Engineer: How does a small protein grip a site that mixes aromatic rings with charges of both signs? The target is bacterial RlpA, a probable endolytic peptidoglycan transglycosylase.

Target: MFEVTCSPAPKYRAKRSGKQRTSRSVQTSGAYQIGGASYYAKKFHGRKTANGEIFDMYAMTAAHRKLAFGTNVRVTNLGNGMSVVVRINDRGPFVKGRIIDLSYGAAKKIGLVQSGTAKVKLEIVK

Starting minibinder: LELLLDPEKDEDFLRSFQAAAGQNPNVEVEVIEEGDFVKLKAKKFSKKDYKKFWKNYKDSTGGKPTLTKAQKDFLKSIQ

Predicted complex (target, then binder):
């Protein structure tokens, strides 16, 4: 799997019909990963995560398949441009096309709870 | 030893298994994507590691895990 594409974000940005009324300020450049996001079900609150912490649905944490525990990631909802920084403390999700599961608190901050899922970009932050 | 899982239907088992096993460097566990499913692979645990795993697994599920037959068989196979 190739990690990055030089998207030929083309000089013809407007030729795709029907999509041009969406936000224009949301960028995907510099992304570590782009894909689907969801959030944890409430029943996981209080259970251990894969790094041994107790999952707190209100903390700014997330699950990712590969990123090292403790990595801080900016998650941007590409549908609305809102973002939150989360710390990776768990593994998964393993659903095809889904790259990150957020805590409820993180999902709420970027409008993901209402939609249930969203396409996001992930950027590793310091 | 292997178990094919549906990542949505078996989410509870996957999270609990990884939480119980993931802190022990002496056990070897892999999760491999296979289309819409995942394959959970593990080698047999030592007797001490299985006891620790099982205690942690039960704790991570809130005390009374509900397991499918396939999940039970897999857990027995790694014992």
């Amino acid at each position: 799997m190739f990690e990055v594409t030089c998207s030929p974000a083309p000089k013809y940005r407007a030729k795709r019909s029907g999509k041009q009324r969406t936000s224009r300020s949301v960028q995907t450049s510099g992304a570590y990963q782009i894909g689907g996001a969801s959030y944890y079900a409430k029943k996981f609150h209080g259970r251990k995560t894969a790094n041994g912490e107790i999952f707190d649905m209100y903390a700014m944490t997330a699950a990712h398949r590969k990123l090292a525990f403790g990595t801080n990631v900016r998650v941007t909802n590409l549908g609305n441009g809102m973002s939150v920084v989360v710390r990776i403390n768990d593994r998964g999700p393993f659903v095809k096309g889904r790259i990150i599961d957020l805590s409820y608190g993180a999902a709420k901050k970027i409008g993901l709870v209402q939609s249930g899922t969203a396409k996001v970009k992930l950027e590793i932050v310091k | 030893l292997e178990l094919l899982l549906d990542p949505e239907k078996d989410e509870d088992f996957l999270r609990s298994f990884q939480a119980a096993a993931g802190q022990n460097p002496n056990v070897e566990v892999e999760v491999i994507e296979e289309g819409d499913f995942v394959k959970l692979k593990a080698k047999k645990f030592s007797k001490k590691d299985y006891k620790k795993f099982w205690k942690n697994y039960k704790d991570s599920t809130g005390g009374k895990p509900t397991l499918t037959k396939a999940q039970k068989d897999f857990l027995k196979s790694i014992q």

Analyst: All structures and binding changes here are computed, with no measurement to confirm them. On the binder's first helix, Arg15 forms salt bridges with target Asp90 and Asp101, and Asp12 with target Lys43 and Arg47. Binder Pro7, Gln18, Val31 and Val38 gather around target Phe94.

Engineer: Does Phe45Met+Ser60Asn bind more tightly than the starting design?

Analyst: Yes, far more tightly in the prediction, so it becomes the parent. On the second helix, Ser60 only grazes target Arg47. In a shifted pose, the longer Asn60 rests against target Arg47 and Lys48 and hydrogen-bonds to the latter's backbone. That plausibly helps, although the loop edit at 45, which has no steady target contact, may contribute.

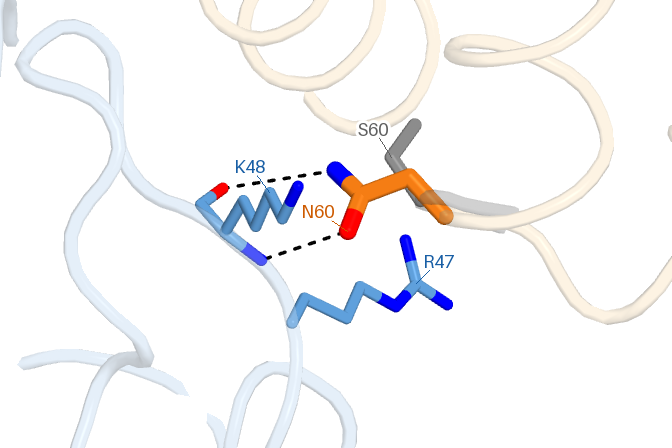
Ser60Asn beside target Arg47 and Lys48, with the old side chain gray, the new orange and target residues blue. Each close-up shows one of several predicted models, with close polar atoms joined by dashes; only those that persist from model to model count as bonds in the text.

Engineer: What happens with Pro7Leu+Gln18Val+Ala19Thr?

Analyst: Predicted binding deteriorates sharply, and no reliable pose emerges. The parent's Pro7 lies against target Phe94 and Val95, and its Ala19 against target Thr49. Losing proline may loosen the loop, while beta-branched valine and threonine may destabilize the first helix.

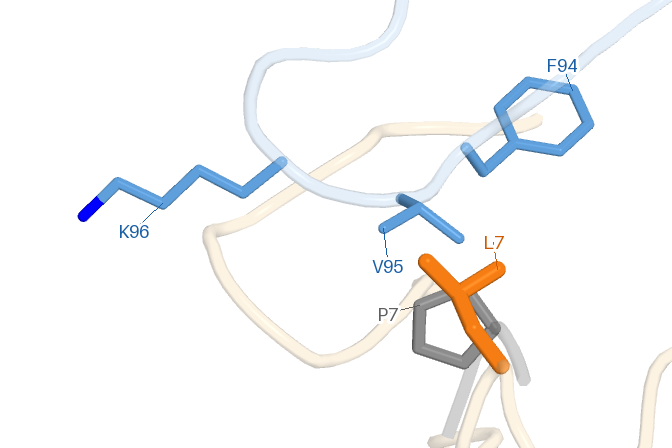
Pro7Leu overlaid on the parent's pose, near target Phe94 and Val95.

Engineer: What is the expected effect of Glu8Asp+Arg15Glu?

Analyst: It is expected to diminish binding greatly, leaving the pose uncertain. Glu8 normally touches target Val95, but the likelier problem is charge reversal at 15, which would set an acid against target Asp90 and Asp101.

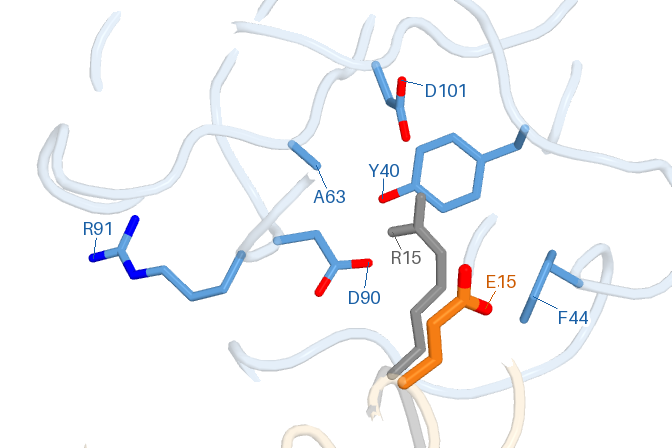
Arg15Glu overlaid on the parent's pose, near target Tyr40, Asp90 and Asp101.

Engineer: Is binding worse or better with Asp12Asn+Asn60Met?

Analyst: Much worse, the prediction says, with no dependable placement. Asparagine lacks the charge that pairs with target Lys43 and Arg47, and methionine lacks the amide that suits the target Lys48 backbone. Either loss could matter.

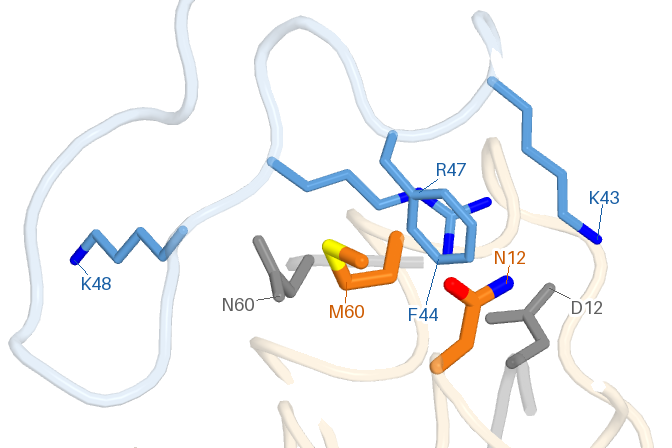
Asp12Asn+Asn60Met overlaid on the parent's pose, near target Lys43, Arg47 and Lys48.

Engineer: Briefly, Pro7Asp+Asp12Glu and binding?

Analyst: A severe predicted impairment, with the pose unresolved. Asp7 would put charge against the target's hydrophobic Phe94 and Val95. Glu12 keeps its charge, but extra length could misalign the salt bridges.

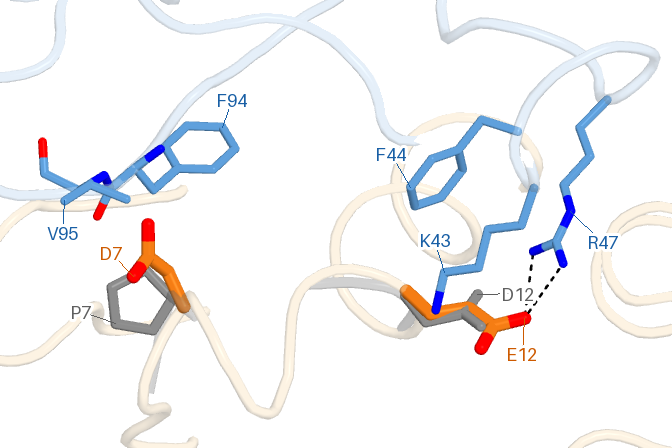
Pro7Asp+Asp12Glu with target Lys43, Arg47, Phe94 and Val95.

Engineer: Does Ala19Ser+Asn60Asp make the binder stick better?

Analyst: No, modelled binding is far worse. Position 19 trades packing against target Thr49 for a hydrogen bond to the target Lys48 backbone. Asp60 gives up its position's bond to that backbone and pairs with target Arg47. Binder Asp12 loses that arginine, suggesting the acids compete, and binder Arg15 loses its hydrogen bond to target Tyr40.

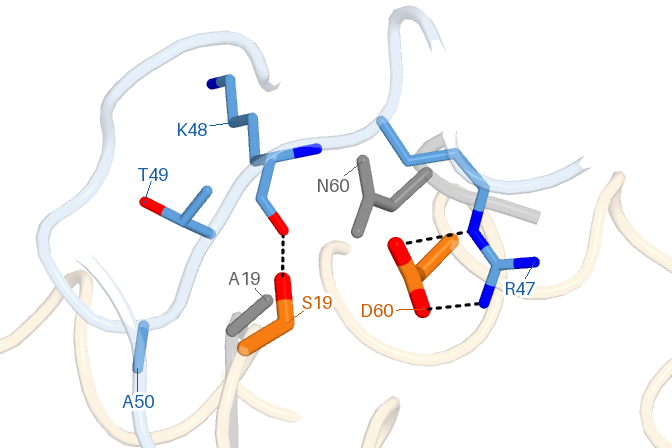
Ala19Ser+Asn60Asp with target Arg47, Lys48 and Thr49.

Engineer: Does Glu8Asp+Glu33Gln bind more tightly than the parent?

Analyst: No, about as tightly by prediction, so the parent stays. The shorter Asp8 only brushes target Val95. On the second strand, Gln33 replaces a salt bridge to target Arg65 with hydrogen bonds to that residue and the target Phe94 backbone, which may compensate.

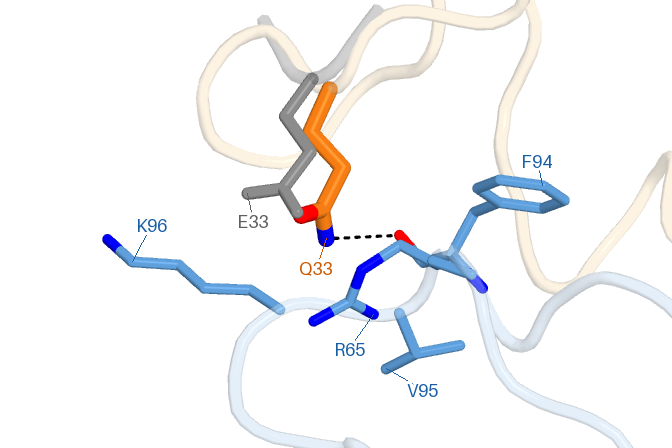
Glu33Gln with target Arg65 and Phe94.

Engineer: What happens with Ala19Asp+Gln23Ile?

Analyst: Computed binding falls steeply, and no trustworthy pose remains. Small Ala19 fits against target Thr49, where a carboxylate may be hard to bury. Loop residue Gln23 only skims target Lys48 in the parent, but its edit cannot be ruled out.

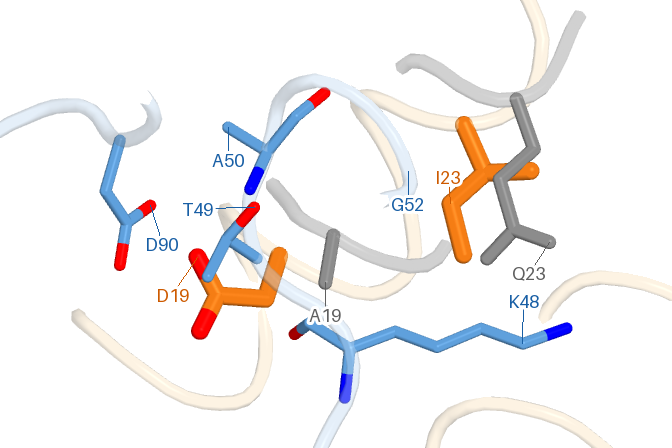
Ala19Asp+Gln23Ile with target Lys48, Thr49 and Asp90.

Engineer: What should I expect from Glu28Asp+Thr61Glu+Lys64Glu?

Analyst: It is expected to diminish binding. Loop positions 28 and 64 have no steady target contact, and helix position 61 grazes target Arg47 before and after. The contacts do not explain the decline.

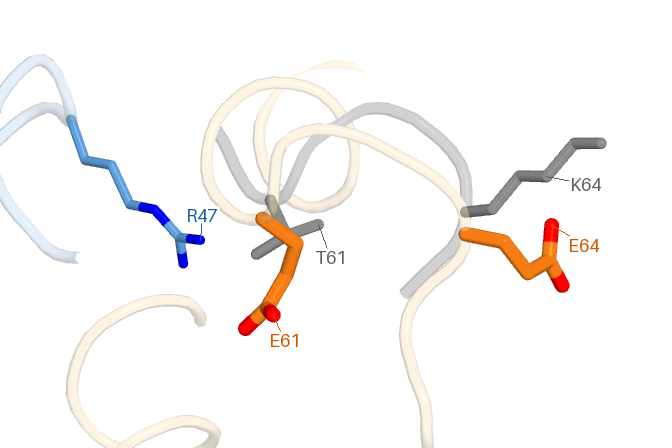
Thr61Glu+Lys64Glu with target Arg47.

Engineer: Worse or better with Gly22Tyr+Asn60Asp?

Analyst: Worse, as modelled, despite added contacts in a shifted pose. Loop residue Gly22 hardly reaches target Ala50, whereas Tyr22 lies against target Ala50 and Arg91. Asp60 keeps the bond to the target Lys48 backbone and pairs with target Arg47. These contacts offer no clear cause.

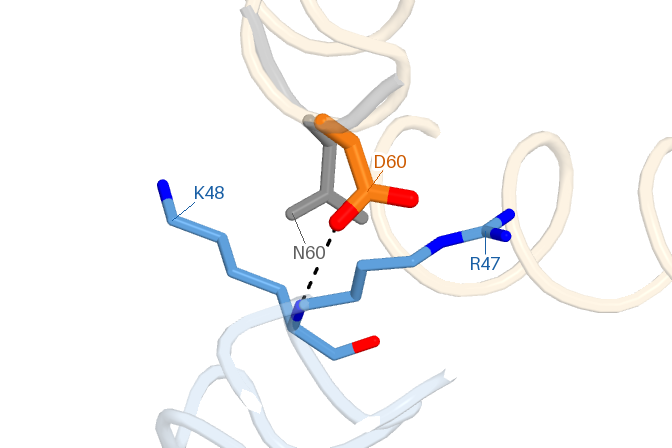
Asn60Asp near target Arg47 and Lys48, with the parent overlaid on the new pose.

Engineer: In short, Leu14Phe+Arg15Leu+Val31Leu?

Analyst: It greatly impairs predicted binding, with no convincing pose. Leu15 cannot reproduce arginine's salt bridges or its hydrogen bond to target Tyr40. The larger side chains at 14 and 31 might also crowd target Phe94.

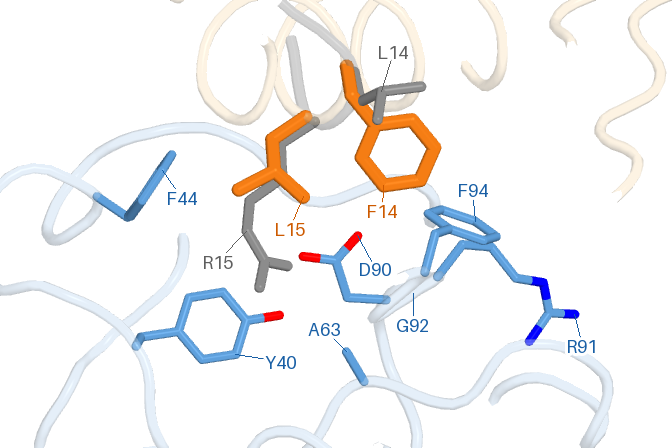
Leu14Phe+Arg15Leu overlaid on the parent's pose, near target Tyr40, Asp90, Phe94 and Asp101.

Engineer: Does Gln18Leu+Val31Ile make it stick better?

Analyst: Yes, predicted binding improves, and this becomes the parent. The pose shifts, both positions stay against target Phe94, and Leu18 also reaches target Phe2. More hydrocarbon around an aromatic ring is a plausible gain, though the edits cannot be separated.

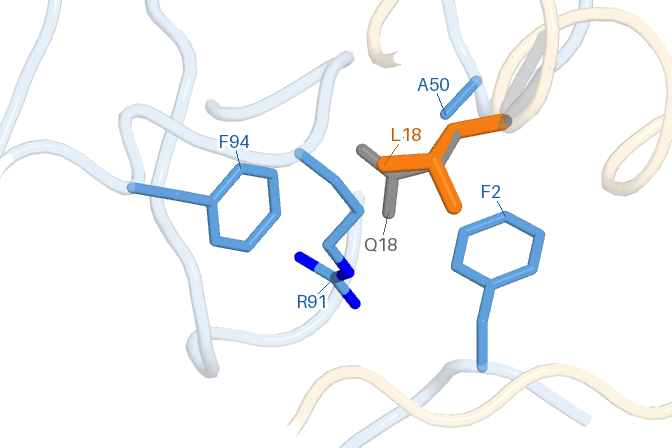
Gln18Leu with target Phe2 and Phe94.

Engineer: Does Asp12Asn+Arg15Lys bind more tightly than this parent?

Analyst: No, less tightly in the prediction. Asn12 hydrogen-bonds to target Arg47, and Lys15 still lies against target Tyr40 and Phe44, but both positions lose their salt bridges. Lysine may lack the reach and geometry of arginine's broad guanidinium group.

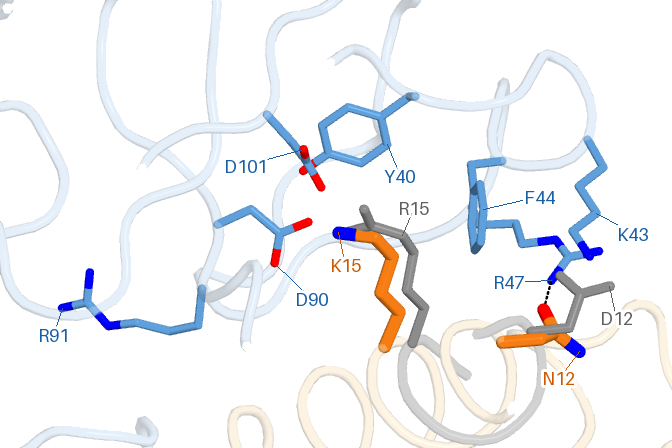
Asp12Asn+Arg15Lys with target Tyr40, Arg47, Asp90 and Asp101.

Engineer: What happens with Leu1Gln+Tyr50Phe+Asn56Arg?

Analyst: Modelled binding improves, making this the parent. None of these positions, on the first strand and second helix, steadily touches the target before or after, so the effect may be indirect. Binder Gln23 now meets target Phe69, while binder Asn60 trades a backbone hydrogen bond to target Arg47 for packing against target Lys48.

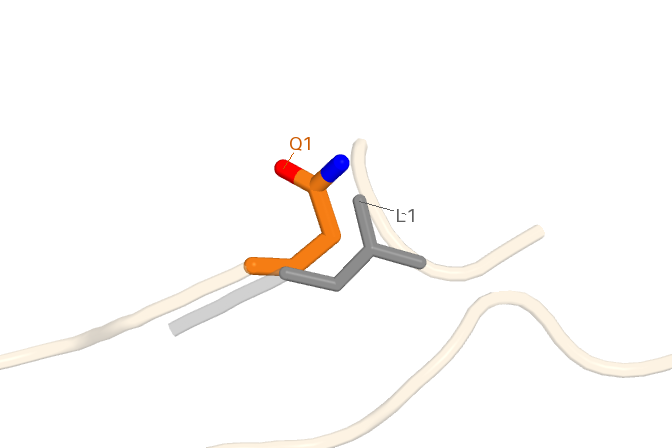
Leu1Gln, with no target residue close enough to draw.

Engineer: What is the expected effect of Glu33Tyr+Asn60Gln?

Analyst: It is expected to weaken binding. Tyr33 rests against target Arg65 and Phe94 but forfeits the salt bridge, while Gln60 retains the bond to the target Lys48 backbone. Binder Ile31 loses target Phe94, and binder Arg15 gains other contacts but loses its hydrogen bond to target Tyr40. The bulkier residues may disturb the fit.

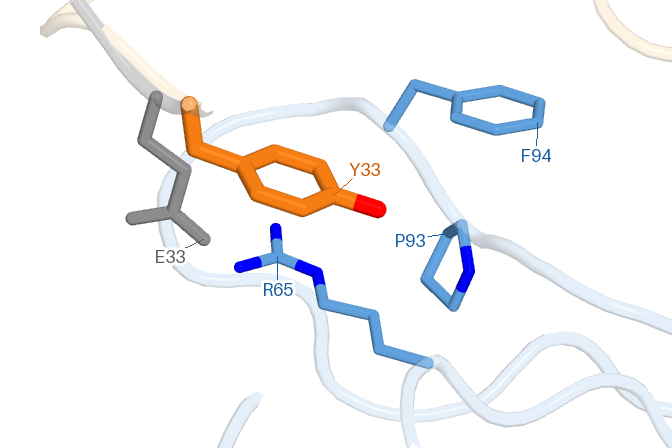
Glu33Tyr with target Arg65, Pro93 and Phe94.

Engineer: Does binding get worse or better with Phe50Tyr+Asn60Gly?

Analyst: Worse, by prediction. Position 50 still has no steady target contact, while Gly60 loses the hold on target Lys48 and merely brushes target Arg47. Glycine may also loosen the helix.

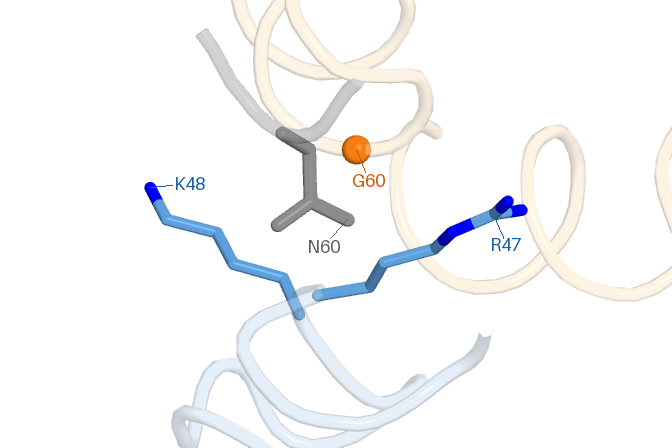
Asn60Gly with target Arg47 and Lys48.

Engineer: Briefly, Ile31Val+Asn60Ser?

Analyst: It impairs computed binding greatly. Val31 still meets target Phe94 and also reaches target Tyr12, but Ser60 scarcely contacts target Arg47 and Lys48. That again suggests asparagine matters, without isolating it.

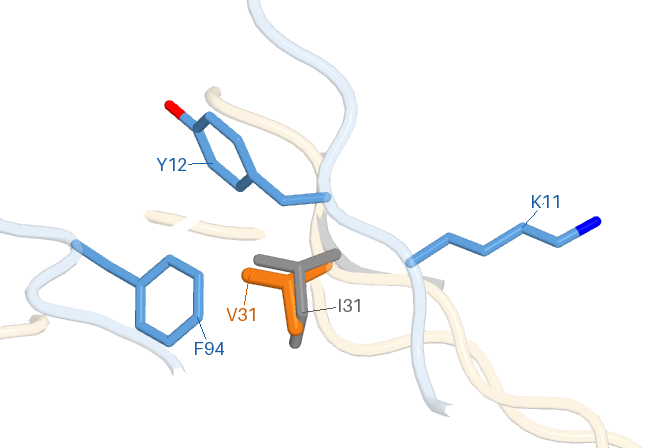
Ile31Val near target Tyr12 and Phe94, with the parent overlaid on the new pose.

Engineer: Which design is best overall?

Analyst: The one carrying Leu1Gln+Gln18Leu+Val31Ile+Phe45Met+Tyr50Phe+Asn56Arg+Ser60Asn. Its interface is confidently modelled, and it is predicted to bind far better than the start.

Final design: QELLLDPEKDEDFLRSFLAAAGQNPNVEVEIIEEGDFVKLKAKKMSKKDFKKFWKRYKDNTGGKPTLTKAQKDFLKSIQ

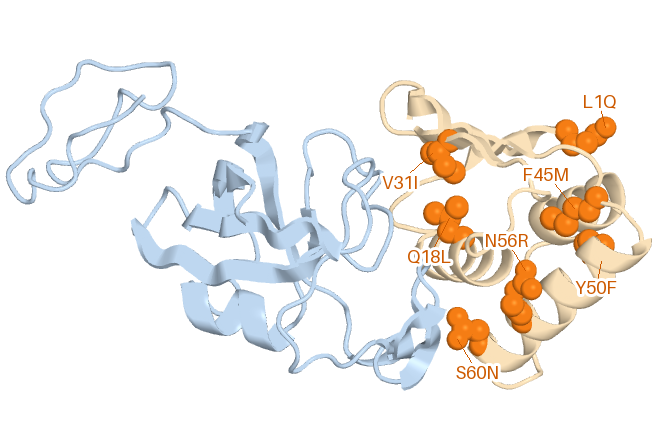
The final complex, with the target pale blue, the binder pale orange and changed side chains as orange spheres.

Engineer: What does this target want from a binder?

Analyst: The predictions favor a helix presenting Arg15 to target Asp90, Asp101 and Tyr40, and Asp12 to target Lys43 and Arg47. They favor nonpolar Pro7, Leu18 and Ile31 around target Phe94, small Ala19 near target Thr49, and the short, neutral amide of Asn60 at the target Lys48 backbone. Opposite target Arg65, either glutamate or glutamine seems acceptable at binder position 33.

They disfavor variants that replace binder Pro7, Asp12, Arg15 or Asn60, even with close relatives, or that enlarge Ala19. Because every variant combines edits, each preference remains an inference.